The starting design is an antibody Fv directed at the BFD domain protein, a (2Fe-2S)-binding domain protein from Dethiosulfovibrio. Residues are numbered sequentially along each chain, without a standard antibody scheme.

Target sequence: MEDWKKAPQDTVVCESCNMTKRDVVKALASGAETVEDVIAAASGQSDRCDCKEDVQAIIDAYLPSIKSMKSGCCCKGDCC

Starting design: VH: QVQLQQSGAELVKPGASVKLSCKASGYTFTNSSMHWVKQRPGQGLEWIGEINELLDFDNYNQIFEGKATLTVDKSSTTAYLQLSSLTSEDSAVYYCARESGRNYAGFYWGQGTSVTVSS VL: DIVMTQSPSSLTVTAGEKVTMTCKSSQSLTLLSNGRSYLTWYQQIPGQPPKLLIYWVPNRYSGVPDRFTGSGSGTDFTLTISSVQAEDLAVYYCQNKFFTPLTFGVGTKLELK

The predicted pose of the binder on its target:
């Protein structure tokens, strides 16, 4: 089983879109939550990417942690 | 609340390097990137790049590749911006910034560090 | 890179007037999958860092007075100040907050007569 959290940032996720792990994680950090939004942020050409399973796997690995930390921060009117 | 405290003003000579710091403080831990933004006197804002230690990535605006290097010290919660081969074009105020609020809201900004490059 | 075009470059108004300024992006900042517009507005008072006013247009940041309203979607956005007060004299910047490199408009300067 591939653990995407341990992969190098420059690991190619999608050769058809020339997309790396860094590109996927940046999109998630910017607010993307779906494969389509990630691909739009990273390449702008979602209809040419044939790597949606790998992108989804990275989303599954990272997005829950990102959302959990964000949702647990609001304590004084200015979320951390 | 999160606060961003930046290092003091720098007066430096052309060709030198400078390393600016931005210390994050507050009781709340976040997953957001530390961003850096340049503002030349009387001009607008240019995004330099971002570094996210928890998610293990960085991303640079291409116009700053080779000029700027972003690093983070986990133990001190301090981010750094290093500027190399300084010219007068690098004279500016440099801000660190972090997302404020839930869900990747806009930036909360440090107070800025003025860099003056003069011969 | 997404170009952010603000207009006008400056406004001179009387206290109490309604002010409208615009920001146009070279590409849509509204994602169809979630409907969010990743356009942010900042206020910068001379000598101070920028301060967040509006995020994910039209959401007003905590503590920002009700007289500030962000609107628009896609490529066309507006910041409105319903009744300008002296403390509103500043430069206002719009920002693409989603597509890297993140980009800012050149600003609209608000001055009082």
């Amino acid at each position: 089983m591939e653990d995407w959290k341990k992969a190098p940032q420059d690991t190619v996720v999608c050769e058809s879109c020339n997309m790396t792990k860094r590109d996927v994680v940046k999109a998630l950090a910017s607010g993307a939550e779906t494969v389509e939004d990630v691909i739009a942020a990273a390449s702008g050409q979602s209809d040419r990417c044939d790597c949606k399973e790998d992108v989804q796997a990275i989303i599954d690995a990272y997005l829950p942690s990102i959302k959990s930390m964000k949702s647990g921060c609001c304590c004084k009117g200015d979320c951390c | 609340q999160v606060q961003l405290q930046q290092s003091g003003a720098e007066l430096v000579k052309p060709g030198a390097s400078v390393k600016l710091s931005c210390k994050a403080s507050g009781y709340t831990f976040t997953n957001s990137s530390m961003h850096w933004v340049k503002q030349r006197p009387g001009q607008g804002l240019e995004w330099i790049g971002e570094i996210n230690e928890l998610l293990d990535f960085d991303n640079y605006n291409q116009i700053f590749e080779g000029k700027a290097t972003l690093t983070v010290d986990k133990s001190s919660t301090t981010a750094y911006l290093q500027l190399s081969s300084l010219t007068s074009e690098d004279s500016a105020v440099y801000y660190c910034a972090r997302e404020s609020g839930r869900n990747y809201a806009g930036f909360y900004w440090g107070q800025g560090t003025s860099v003056t490059v003069s011969s | 890179d997404i170009v952010m075009t603000q207009s006008p470059s400056s406004l001179t108004v009387t206290a109490g007037e309604k002010v409208t300024m615009t920001c146009k992006s070279s590409q849509s900042l509204t994602l169809l999958s979630n409907g969010r517009s990743y356009l942010t507005w900042y206020q910068q008072i001379p000598g101070q860092p920028p301060k967040l006013l509006i995020y994910w247009v039209p959401n007003r940041y905590s503590g920002v007075p009700d007289r500030f309203t962000g609107s628009g979607s896609g490529t066309d956005f507006t910041l409105t100040i319903s009744s300008v007060q002296a403390e509103d004299l500043a430069v206002y910047y719009c920002q693409n907050k989603f597509f890297t490199p993140l980009t800012f408009g050149v600003g609209t300067k608000l001055e009082l007569k």

Heavy-chain CDR-H2 forms much of the interface. Its L54, L55 and F57 cover a largely nonpolar target surface that includes V25, A29, Y62 and M69, while its D58 forms a salt bridge with target R22. Alongside, light-chain F98 and F99 meet target A41, and light-chain L31 and S33 engage target D37. All structures and binding outcomes described here are computed, not measured. Each design is compared with the parent sequence, the best one up to that point.

The first design combines heavy-chain N31R, S32H and Y104L with light-chain T100S. Heavy-chain Y104 lies against target A29, S30, G31 and K70 and hydrogen-bonds to the backbone of target L28, whereas the other three residues make little or no contact. The variant's affinity is estimated to be higher than that of the parent sequence, and all four replacements are retained. The pose shifts: heavy-chain R31 bonds to the target S68 backbone, heavy-chain L104 meets target M69, and light-chain S100 rests on target K26. Heavy-chain L54 and L55 also gain packing, which may offset lost hydrogen bonds to target Q9 and K26. No single replacement can be credited.

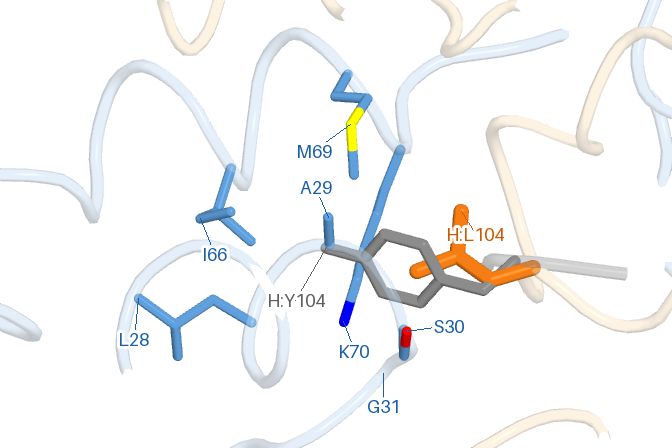
Heavy-chain Y104L near target A29, S30, M69 and K70, with the old side chain in gray, the new in orange and target residues in blue. Throughout, dashed lines are the polar contacts of just the one model drawn; the text follows the consensus of the predictions, so the two can differ.

Heavy-chain R102S replaces a CDR-H3 arginine that rests on target C74 and C79. The design is predicted to underperform the parent sequence by a wide margin. Serine contacts target K70 instead, and is probably too short to reach the cysteine-rich tail.

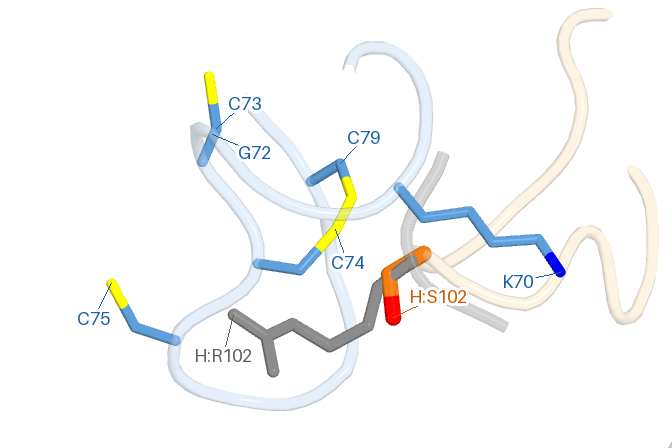
Heavy-chain R102S with target K70, C74 and C79.

Light-chain L31D alters a CDR-L1 leucine packed against target D37. The model estimates that this greatly diminishes binding. No reliable pose emerges, plausibly because the new carboxylate would face another negative charge.

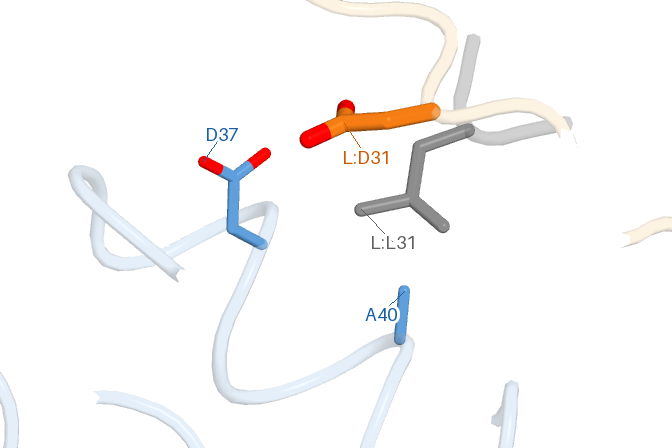
Light-chain L31D, overlaid on the parent pose, with target D37 and A40.

In CDR-H2, heavy-chain N52D changes a residue that only grazes target M69. The binder carrying it falls far below the parent sequence in predicted binding. It cannot be placed confidently on the target. A charge may be costly beside a nonpolar surface, although so slight a contact explains little.

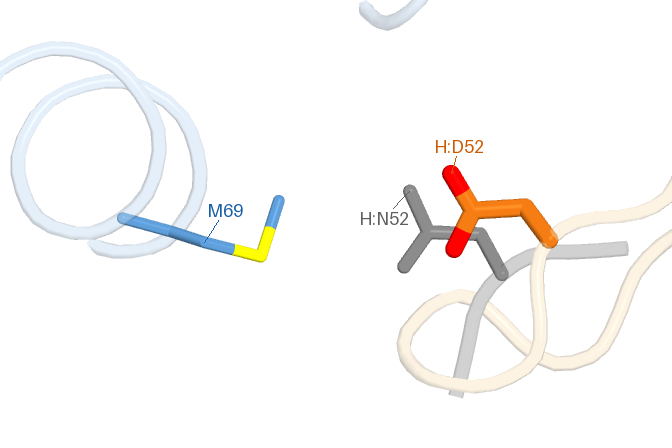
Heavy-chain N52D beside target M69.

Light-chain Y61E replaces a CDR-L2 tyrosine in marginal contact with target D78. This variant's affinity is estimated to be much lower than that of the parent sequence. Its pose is uncertain, and repulsion from the target aspartate is one possible cause.

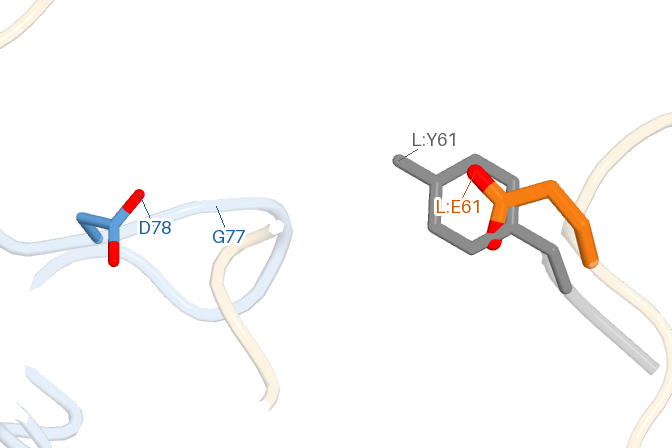
Light-chain Y61E with target G77 and D78.

Heavy-chain H32R revisits CDR-H1, where the histidine just brushes target M69. The design is predicted to outperform the parent sequence and takes its place. Arginine donates a hydrogen bond to the M69 backbone, while heavy-chain R31 loses its bond to the target S68 backbone. The longer, flexible side chain seems to reach an acceptor that histidine does not engage.

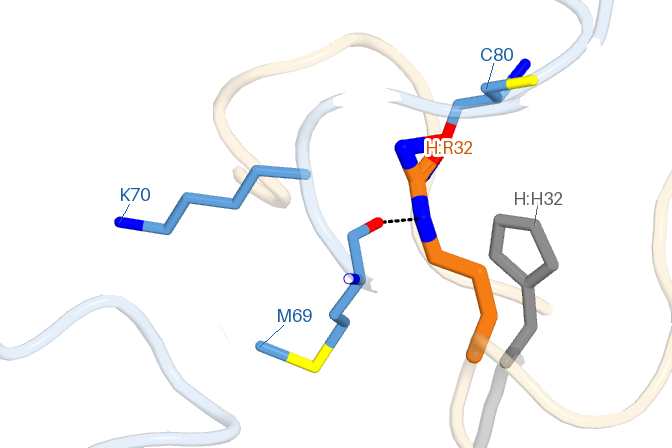
Heavy-chain H32R with target M69, K70 and C80.

Nearby, heavy-chain Y27R replaces a tyrosine that lightly touches target C79. Computed binding is essentially unchanged, and the parent sequence is kept. The arginine lies against target C80, while heavy-chain R31 trades a hydrogen bond with target S68 for packing. These small changes may cancel out.

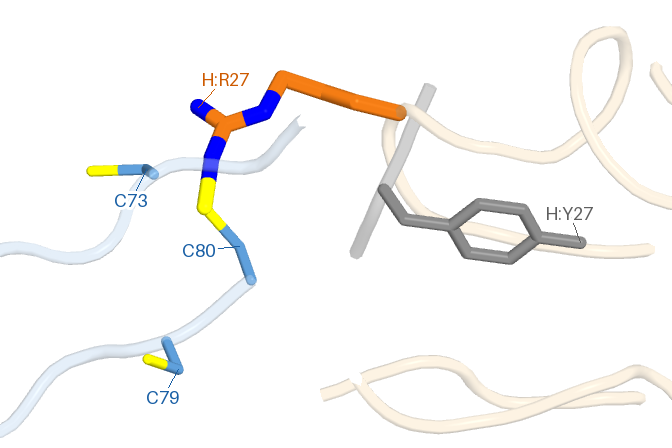
Heavy-chain Y27R with target C73, C79 and C80.

Light-chain F98L changes the CDR-L3 ring that covers target S30, A32 and A41. This binder underperforms the parent sequence in the prediction. Leucine keeps only the A41 contact, suggesting that it is too small to span the patch.

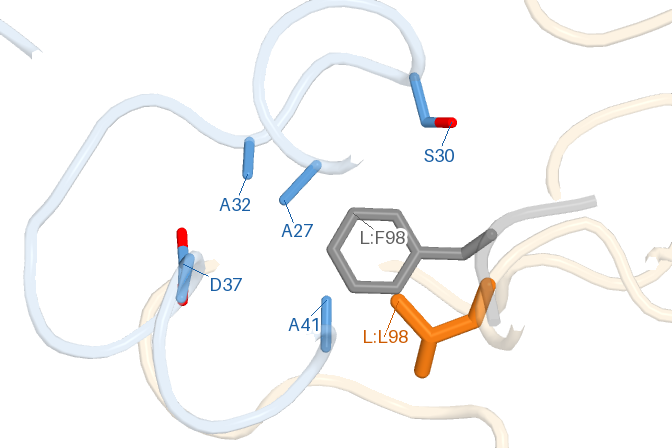
Light-chain F98L with target S30, A32 and A41.

The next design joins heavy-chain R32H, F57L and L104P with light-chain Y61H. In the parent sequence, heavy-chain R32 bonds to the target M69 backbone, F57 covers target Q9, V25, K26 and A29, and L104 meets target M69 and K70; light-chain Y61 grazes target D78. Estimated affinity is far lower, and no dependable pose is found. Reversing the favorable arginine replacement may contribute, as may a proline constraining CDR-H3, but the effects cannot be separated.

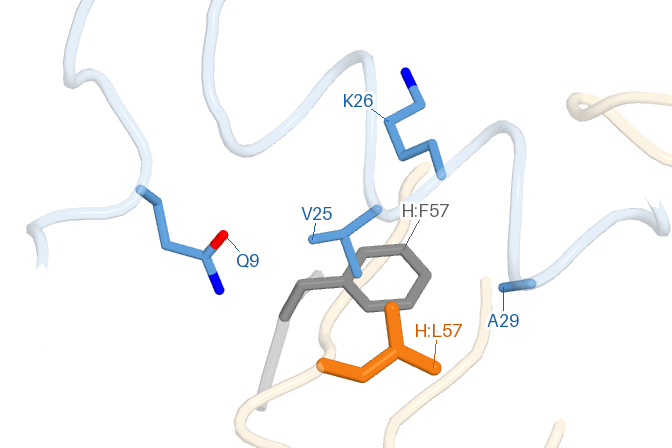
Heavy-chain F57L with target Q9, V25, K26 and A29.

Heavy-chain R31F replaces an arginine that now hydrogen-bonds to target S68 and the backbone of target G72. The design is predicted to perform far worse than the parent sequence. The ring settles on target I66, M69 and K70, but the pose shifts, costing heavy-chain R32 its hydrogen bond and L54 and L55 some packing. Phenylalanine cannot supply the polar bonds and seems to draw the binder out of register.

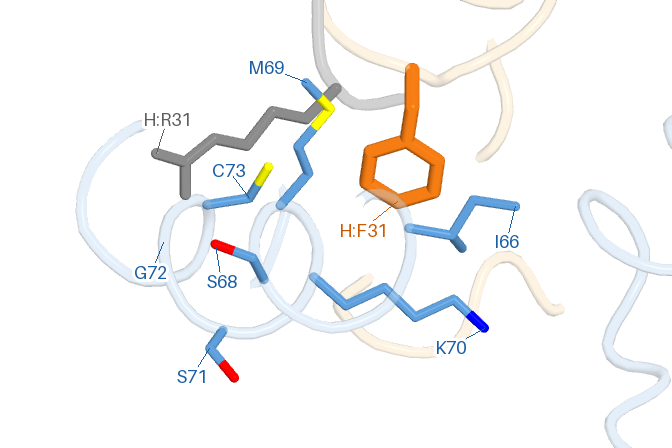
Heavy-chain R31F with target I66, S68, M69, K70 and G72.

Heavy-chain F57W enlarges the ring lying over target Q9, V25, K26 and A29. The model estimates a large loss of binding. Tryptophan no longer contacts A29, and although heavy-chain L55 gains target I66, light-chain N34 loses a hydrogen bond to target D37. The added bulk probably disturbs how both chains sit.

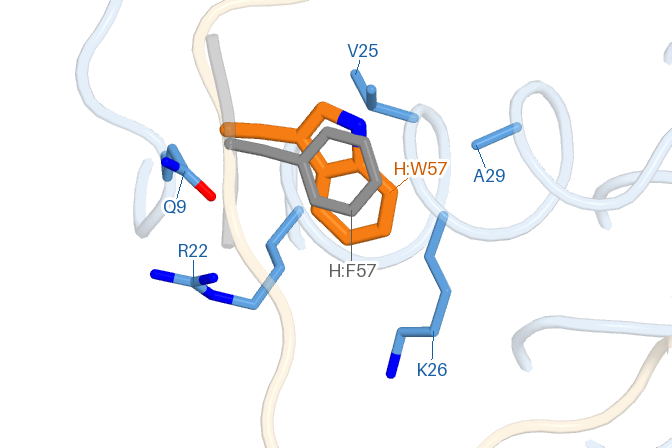
Heavy-chain F57W with target Q9, V25, K26 and A29.

Heavy-chain F57L, this time alone, replaces the same phenylalanine and its contacts with target Q9, V25, K26 and A29. The binder outperforms the parent sequence in predicted binding, and the replacement is carried forward. Leucine touches only V25 and K26, so the gain does not come from broader contact. A compact aliphatic group may simply fit this helix face better. The earlier combination containing F57L evidently concealed its benefit.

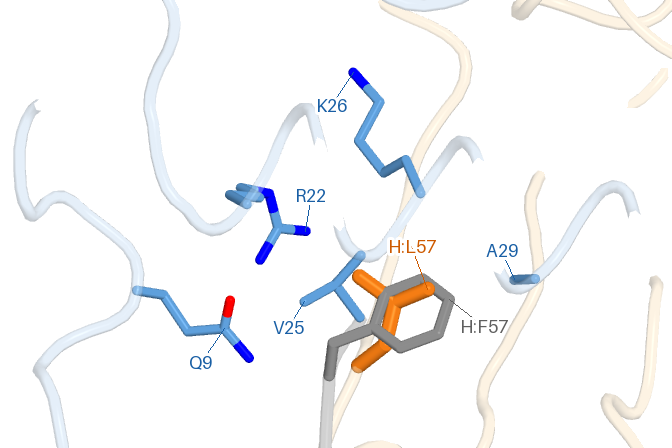
Heavy-chain F57L with target V25, K26 and neighboring residues.

Another design combines heavy-chain L55D and L104M with light-chain L31W and K97N. Heavy-chain L55 sits among target V25, A29, Y62 and M69, and light-chain L31 lies on target D37 and A40. Heavy-chain L104 only brushes target M69 and K70, as light-chain K97 does target S30. The variant's affinity is estimated to be far below that of the parent sequence, with no credible pose. Burying aspartate in the nonpolar site is a likely liability, though it is not tested alone.

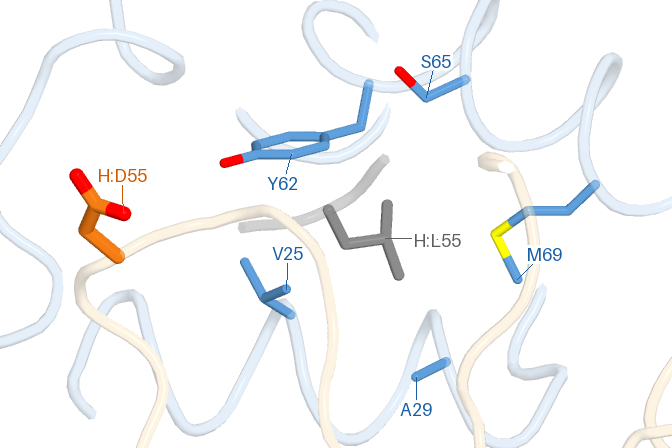
Heavy-chain L55D, overlaid on the parent pose, with target V25, A29, Y62 and M69.

Heavy-chain L55D is next combined with heavy-chain D56T and light-chain N34K and F98W. Besides the leucine's nonpolar site, these positions involve hydrogen bonds from the heavy-chain D56 backbone to target Q9 and from light-chain N34 to target D37. Light-chain F98 covers target S30, A32 and A41, and its backbone bonds to S30. The design is predicted to underperform the parent sequence severely. The pose is again unresolved, and the shared aspartate is only one of several possible causes.

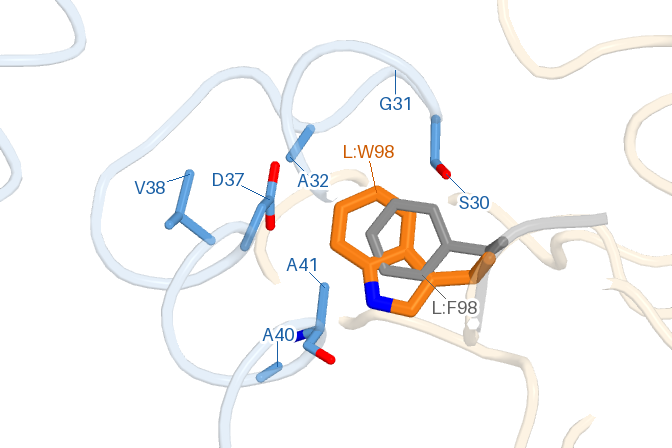
Light-chain F98W, overlaid on the parent pose, with target S30, A32, D37 and A41.

Light-chain S33Y replaces a serine that touches target E36 and hydrogen-bonds to target D37. The model estimates that binding is diminished. Tyrosine keeps the E36 contact but loses the bond, presumably because its hydroxyl lies too far from the backbone to take the serine's place.

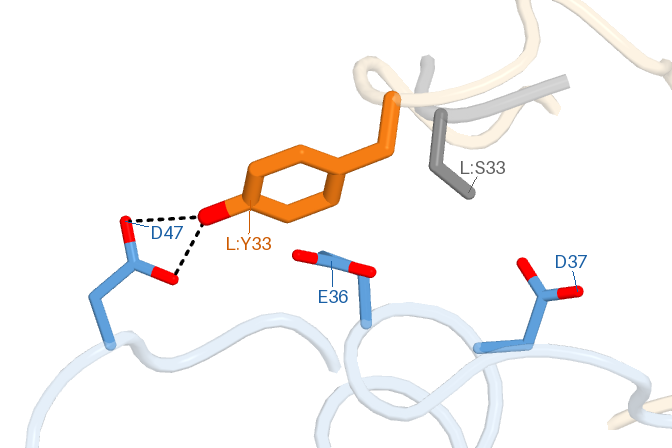
Light-chain S33Y with target E36 and D37.

Heavy-chain L55I and L57N are then introduced with light-chain S33T and S100R. The two leucines together cover target V25, K26, A29, Y62 and M69, while light-chain S33 engages target E36 and D37 and light-chain S100 grazes target K26. Predicted binding falls far short of the parent sequence, and the binder has no well-defined placement. Altered branching, lost nonpolar surface or an arginine near the target lysine could each contribute.

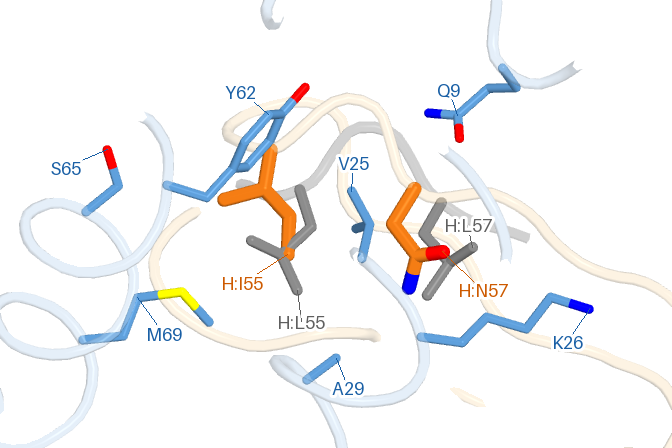
Heavy-chain L55I and L57N with target V25, K26, A29, Y62 and M69.

Light-chain F98W, on its own, enlarges the residue that covers target S30, A32 and A41 and bonds to S30 through its backbone. Its estimated affinity is much lower than that of the parent sequence. Tryptophan contacts target A32, D37 and A41 but loses both interactions with S30. Taken with the leucine result, this suggests a site closely matched to phenylalanine.

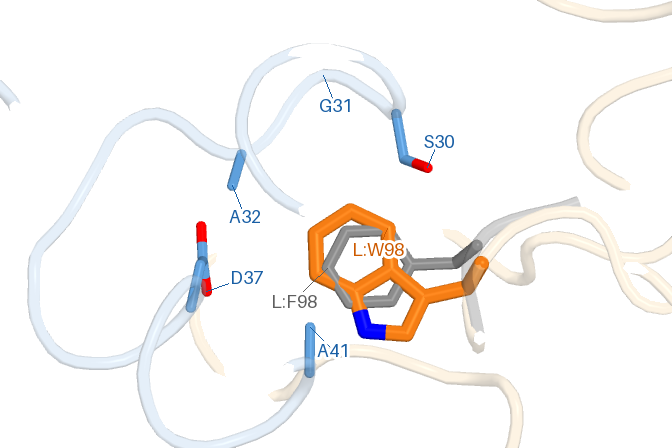
Light-chain F98W with target S30, A32, D37 and A41.

Heavy-chain L57Y puts a ring in place of the leucine on target V25 and K26. The design is predicted to underperform the parent sequence. Tyrosine keeps both contacts and adds target R22, so the contacts alone do not explain the loss. The result is nonetheless consistent with a preference for leucine over aromatic bulk here.

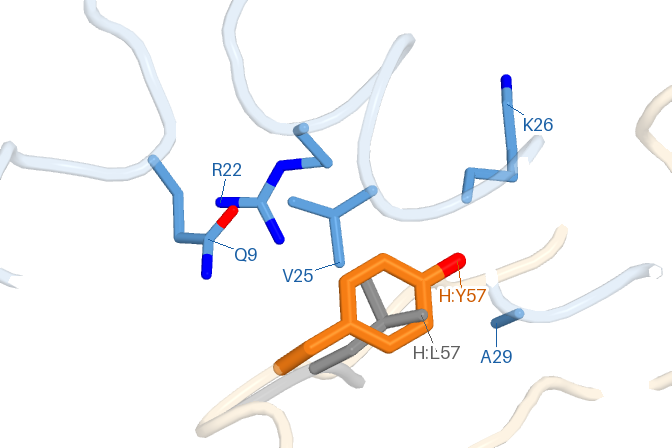
Heavy-chain L57Y with target R22, V25 and K26.

The best design overall carries heavy-chain N31R, S32R, F57L and Y104L with light-chain T100S. It is predicted to bind far better than the starting design, although confidence in its modelled interface is only moderate.

Final design: VH: QVQLQQSGAELVKPGASVKLSCKASGYTFTRRSMHWVKQRPGQGLEWIGEINELLDLDNYNQIFEGKATLTVDKSSTTAYLQLSSLTSEDSAVYYCARESGRNLAGFYWGQGTSVTVSS VL: DIVMTQSPSSLTVTAGEKVTMTCKSSQSLTLLSNGRSYLTWYQQIPGQPPKLLIYWVPNRYSGVPDRFTGSGSGTDFTLTISSVQAEDLAVYYCQNKFFSPLTFGVGTKLELK

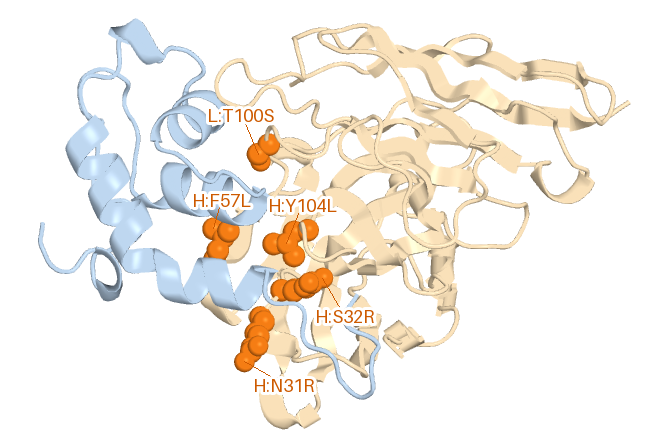
The final complex, with the target in pale blue, the binder in pale orange and side chains that differ from the start as orange spheres.

Against this target, the predictions favor a nonpolar center bordered by well-placed polar groups. Heavy-chain L54, L55 and L57 form that center over target V25, K26, A29, Y62, S65 and M69, with leucine preferred to the aromatic residues tried at position 57. On one side, heavy-chain D58 pairs with target R22. On the other, heavy-chain R31 and R32 supply long hydrogen-bond donors to target S68, M69 and S71, and heavy-chain R98 bonds to the target C80 backbone. Light-chain position 98 is best served by phenylalanine over target S30, A32 and A41, while target D37 suits light-chain L31 and the small polar S33 and N34.

The predictions disfavor acidic residues at heavy-chain 52 and light-chain 31 and 61, and probably at heavy-chain 55. They also argue against serine at heavy-chain 102, tryptophan at heavy-chain 57 or light-chain 98, and aromatic rings in place of the hydrogen-bonding residues at heavy-chain 31 and light-chain 33. Close fit and preserved hydrogen bonds appear to matter more than added bulk.